Interviewer: An arginine on a helix of the target, an mRNA interferase from Spirochaetales, faces three acidic side chains of a 75-residue minibinder that meets it with two helices.

The target sequence is: MMNGEIWWIDFQEPRGSAPAFVRPGIIVQNDELNNSEINTTIVIPITTNCRLADYKGNVFLDKSETKLLKDSVALCTQITTVDKQALLERNSRMSKNSLNEVYQEVFWSLGN

The starting binder is: GLTLAQQQAVLVGQMMELSGEIDSLKQHLRRPDPGKSPEFYRMVRRMLAETQRAAAGVERELDVVEALMREEAAQ

How are mutations judged?

Designer: Each design is compared with the template, the best binder so far. All structures and effects on binding are computed predictions, not measurements.

Interviewer: What do binder mutations M16→R and M47→F do?

Designer: M16, on the first helix, rests against target L52, L75 and Q78; M47, on the second, touches target P19. Predicted affinity is far lower, with no reliable pose. Burying a charge among leucines may hurt, but either mutation could be responsible.

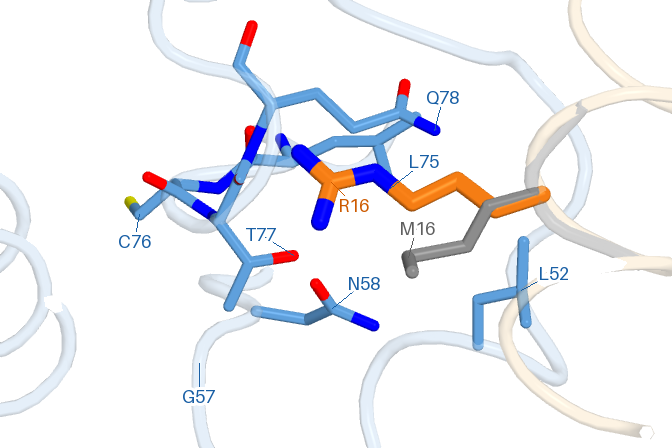
M16→R near target L52, L75 and Q78, with the old side chain gray, the new orange and target residues blue. The close-ups each come from a single predicted structure, whose polar contacts are dashed; some don't hold up in repeat predictions, and the text doesn't count them.

Interviewer: And M16→T with E21→D?

Designer: M16 sits in that leucine patch, and E21 lies against target F21. This design ranks far lower and has no dependable placement. Both side chains shorten, possibly giving up packing.

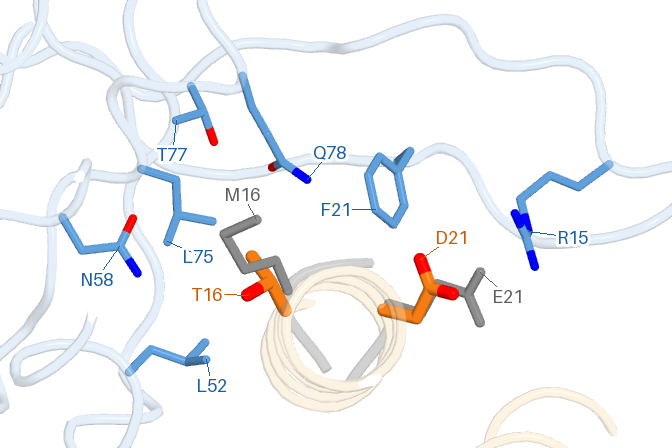
M16→T and E21→D with target F21, L52 and L75.

Interviewer: What about R31→L with E59→F?

Designer: R31, in a binder loop, forms a salt bridge with target E89, as second-helix E59 does with target R51. Computed binding goes down sharply, leaving the pose uncertain. Removing two charge pairs is a plausible cause.

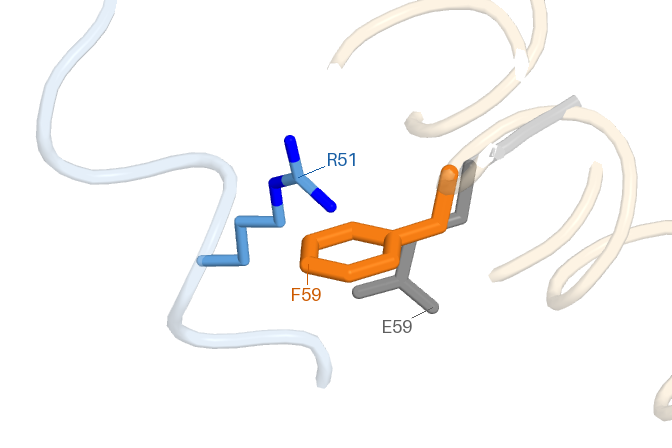
E59→F beside target R51.

Interviewer: How does L62→D fare?

Designer: L62, on the second helix, only grazes target R51 and Y55. Predicted affinity decreases steeply, and no clear pose emerges. Such light contacts hardly explain it; aspartate may destabilize the helix.

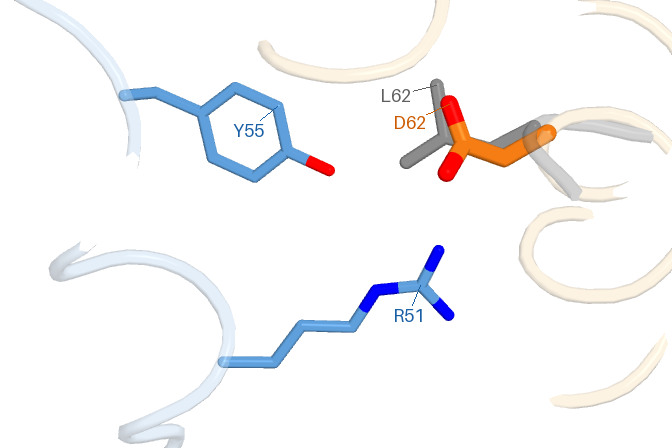
L62→D with target R51 and Y55.

Interviewer: And E59→D?

Designer: E59 lies along target R51 and pairs with its charge. The design ranks far lower, without a trustworthy pose. The charge is retained, so glutamate's extra reach or greater helix preference probably matters.

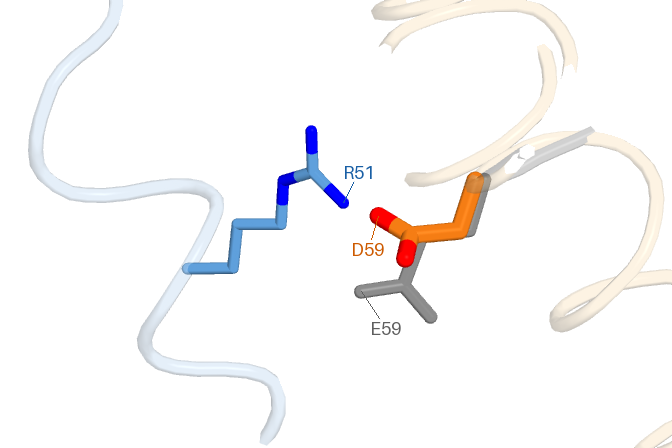
E59→D beside target R51.

Interviewer: What does M47→F do alone?

Designer: M47 touches P19 in a target loop. Predicted affinity is much lower and the placement unresolved, perhaps because a rigid ring cannot fit where methionine bends. This mutation suffices for a large loss, so the effect of M16→R remains unknown.

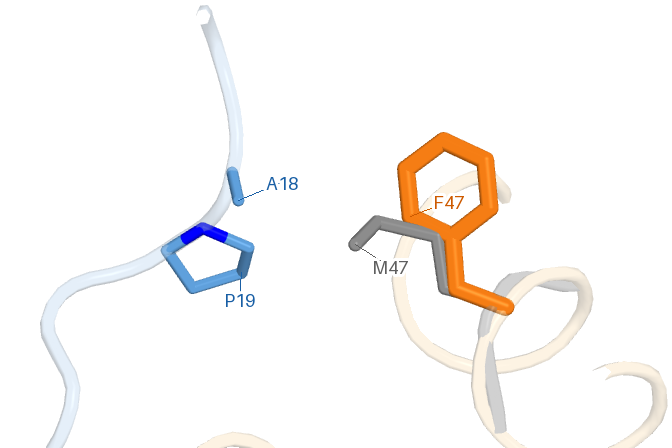
M47→F near target A18 and P19.

Interviewer: And V12→A?

Designer: V12, on the first helix, leans on target Y55. Computed binding goes far down, with no settled pose. Alanine is probably too small to cover the ring.

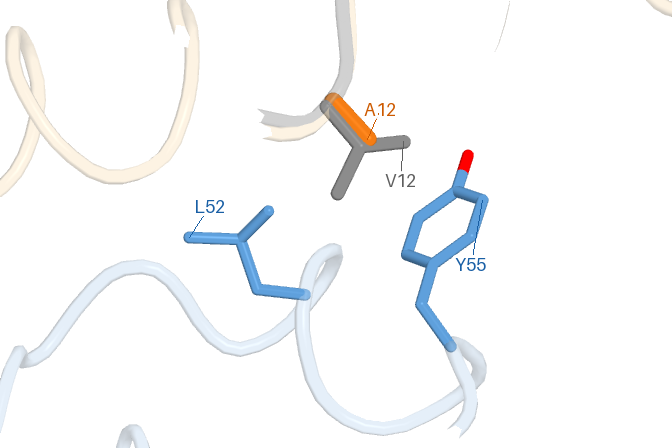
V12→A with target L52 and Y55.

Interviewer: What about E66→D?

Designer: E66, on the second helix, makes a salt bridge to target R51 and a hydrogen bond to Y55. Predicted affinity increases greatly, and this becomes the template. D66 keeps both interactions and also packs against Y55, as do binder Q8 and L62, while binder S24 gains packing with target V22. The shorter acid seems to let the helices sit closer.

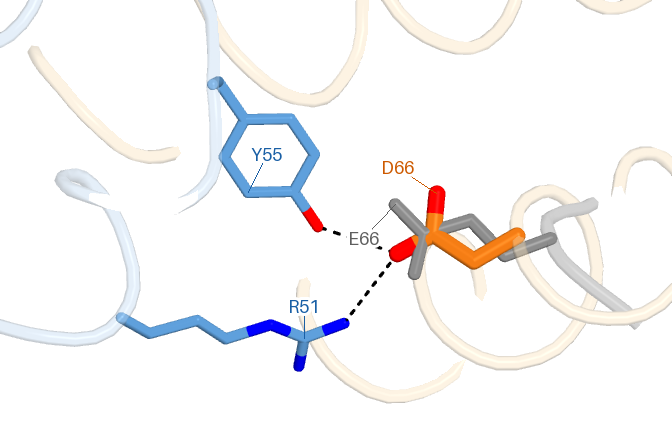
E66→D with target R51 and Y55.

Interviewer: How do F40→Q and L62→M fare?

Designer: On the second helix, F40 covers target P19, and L62 meets R51 and Y55. The pair ranks far lower. M62 keeps both partners, but Q40 has no lasting contact, and binder H28 and R30 lose packing against target A20 and L69. Uncovering the proline is a likely cause, though it is not isolated.

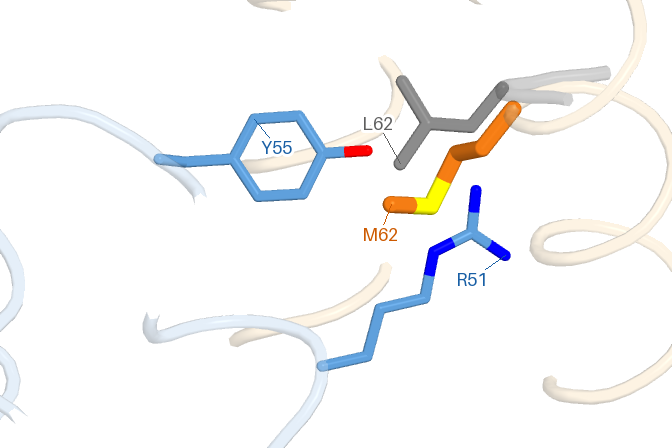
L62→M with target R51 and Y55.

Interviewer: And M15→L?

Designer: M15, on the first helix, touches target R51 and L52. Predicted affinity is higher, so L15 joins D66 in the template. Leucine touches only L52, while binder E59 gains hydrogen bonds to target N49 and, through its own backbone, R51. Binder S19 and S24 lose some packing. The more compact leucine may leave R51 room to settle.

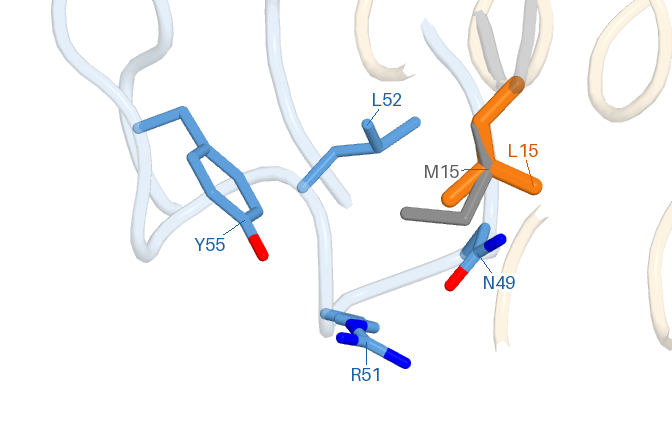
M15→L near target N49, R51 and L52.

Interviewer: What does M16→I do?

Designer: M16 nestles among target L52, L75 and Q78. Predicted affinity is about unchanged, and the template keeps methionine. Isoleucine reaches the same residues, suggesting that a similarly sized nonpolar side chain serves equally well.

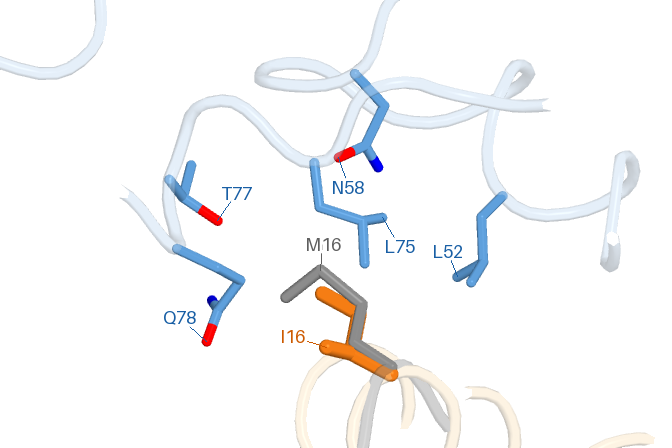
M16→I with target L52, L75 and Q78.

Interviewer: And S24→E?

Designer: S24, on the first helix, hydrogen-bonds to the target backbone at A20 and V22 and touches F21. Computed binding goes down heavily. Glutamate keeps only the F21 contact, and binder Q27, H28 and V44 lose packing against target W8, A20 and P19, respectively. A small hydroxyl apparently suits this close approach to the backbone.

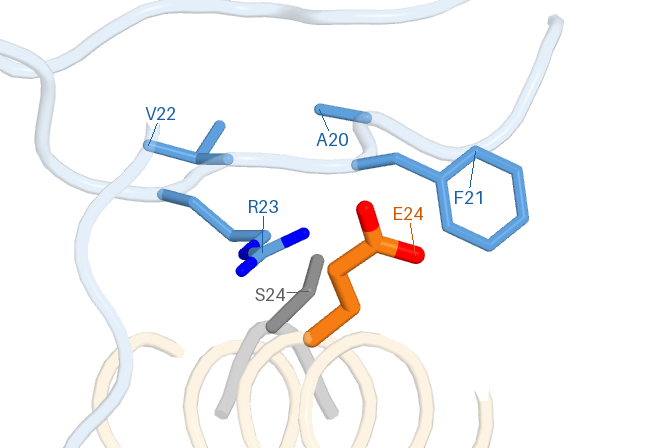
S24→E with target A20, F21 and V22.

Interviewer: What about M16→W?

Designer: M16 occupies the patch formed by target L52, L75 and Q78. The design ranks far lower and cannot be placed with confidence. Since isoleucine is tolerated, tryptophan is probably too bulky.

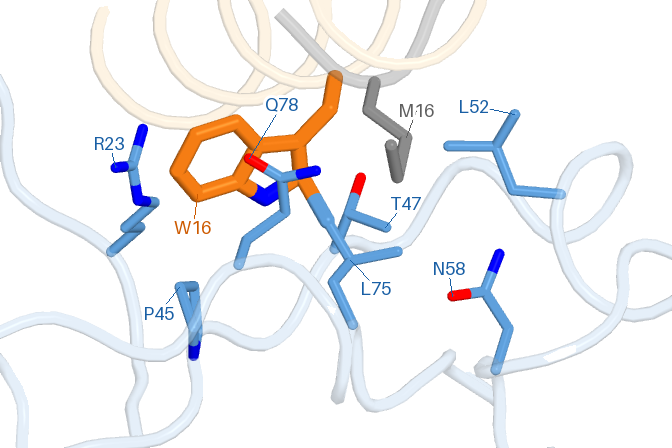
M16→W among target L52, L75 and Q78.

Interviewer: How does S24→I fare?

Designer: S24 supplies those hydrogen bonds to target A20 and V22. Predicted affinity decreases greatly. Isoleucine touches target F21 and R23 but makes neither bond, and binder V44 and E59 lose packing. Nonpolar contact seems a poor substitute for the hydroxyl.

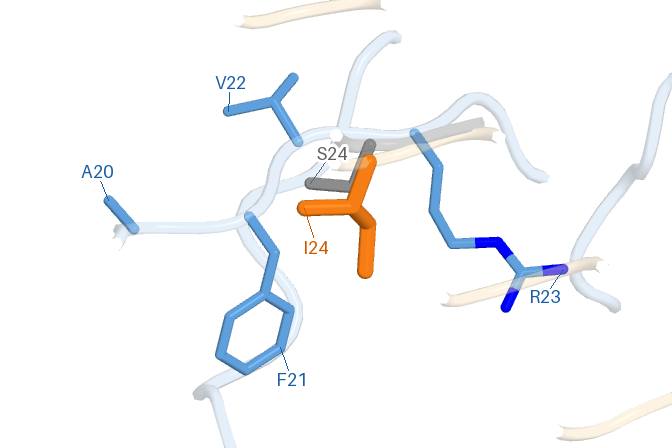
S24→I with target A20, F21, V22 and R23.

Interviewer: And E59→R?

Designer: In this template, E59 hydrogen-bonds to target N49 and R51 and lies against the arginine. Predicted affinity is far lower. R59 finds no stable partner, the binder shifts, and its L62 leaves R51. Repulsion between the arginines probably contributes.

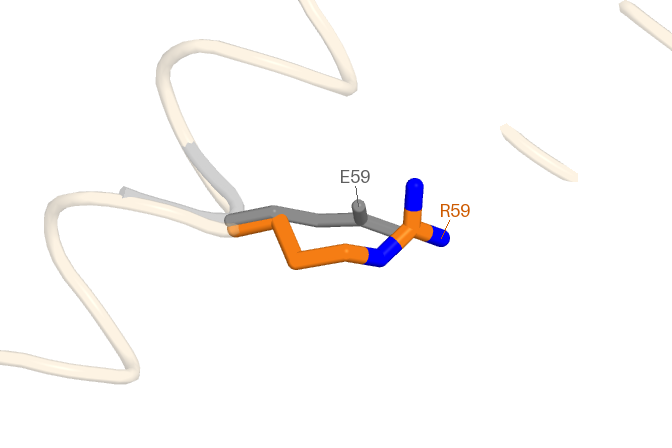
E59→R, with the old binder laid onto the new pose.

Interviewer: What about V12→Y with L62→F?

Designer: Both original residues touch target Y55, and L62 also meets R51. Computed binding goes down steeply, with no credible pose. Two added rings may crowd the tyrosine, although either alone might do the damage.

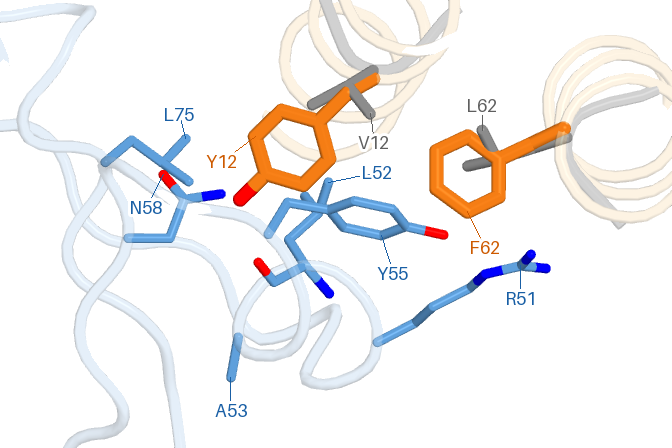
V12→Y and L62→F around target R51, L52 and Y55.

Interviewer: And D23→V with E59→K?

Designer: D23, on the first helix, hydrogen-bonds to target T47 and T48, including the latter's backbone; E59 engages N49 and R51. This design ranks far lower, its pose undetermined. Valine's side chain cannot hydrogen-bond, and lysine brings positive charge toward R51, so both are suspect.

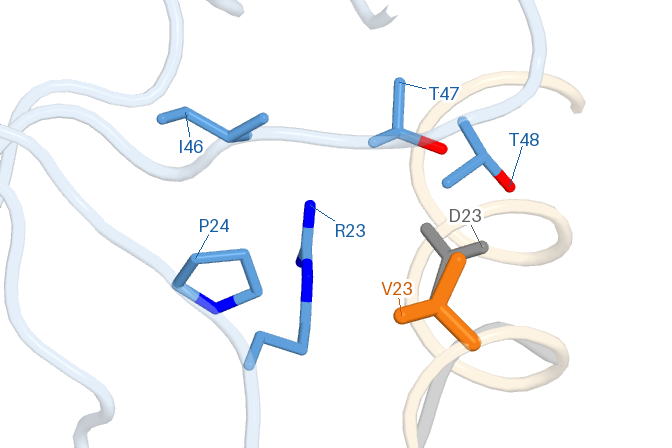
D23→V near target T47 and T48.

Interviewer: What does V44→F do?

Designer: V44, on the second helix, touches target P19. Predicted affinity decreases. Phenylalanine still meets the proline, so the contacts do not explain the loss; its bulk may disturb neighboring binder residues.

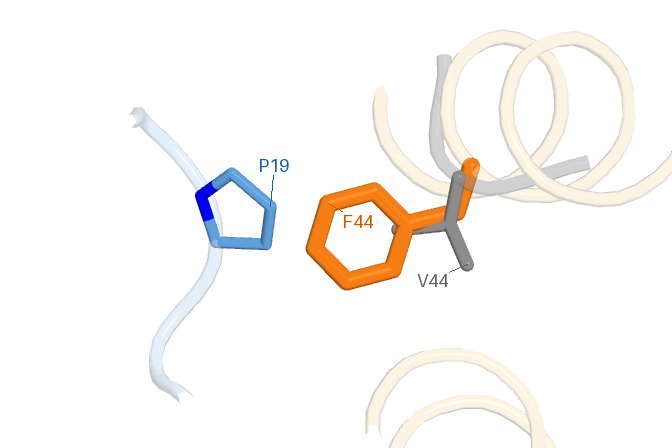
V44→F beside target P19.

Interviewer: And E21→R with Q27→E?

Designer: On the first helix, E21 now only brushes target F21, and Q27 rests on target W8. Computed binding goes up, and both mutations enter the template. R21 packs against F21, E27 stays on W8, and binder S24 regains packing with target V22. Arginine lying against an aromatic ring may help, but neither mutation can be credited separately.

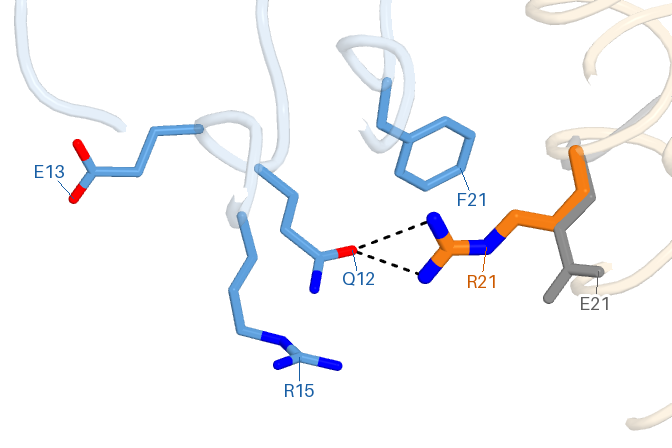
E21→R near target E13, R15 and F21.

Interviewer: Which design is best overall?

Designer: The one carrying M15→L, E21→R, Q27→E and E66→D, whose predicted affinity is far higher than the starting binder's.

Its sequence is: GLTLAQQQAVLVGQLMELSGRIDSLKEHLRRPDPGKSPEFYRMVRRMLAETQRAAAGVERELDVVDALMREEAAQ

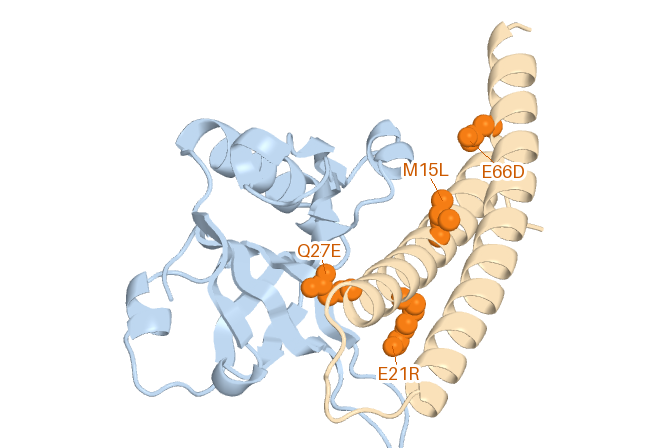
The final complex, with the target pale blue, the binder pale orange and mutated side chains as orange spheres.

Interviewer: What does this target want from a binder?

Designer: The predictions favor acids around target R51, with length tuned to position: glutamate at binder 59 and aspartate at 66, alongside the unvaried D63. They favor moderately sized nonpolar residues against target L52, Y55 and L75: valine at binder 12, leucine at 15 and 62, and methionine or isoleucine at 16.

Farther along, binder S24 offers a small hydroxyl to the target backbone, and D23 bonds to the two threonines. Binder F40, V44 and M47 surround target P19, while R21 and E27 are favored as a pair against target F21 and W8.

The predictions argue against positive charge or a shorter acid at binder 59, alanine at 12, aspartate at 62, larger side chains at 24, and aromatic bulk at 16, 44 or 47.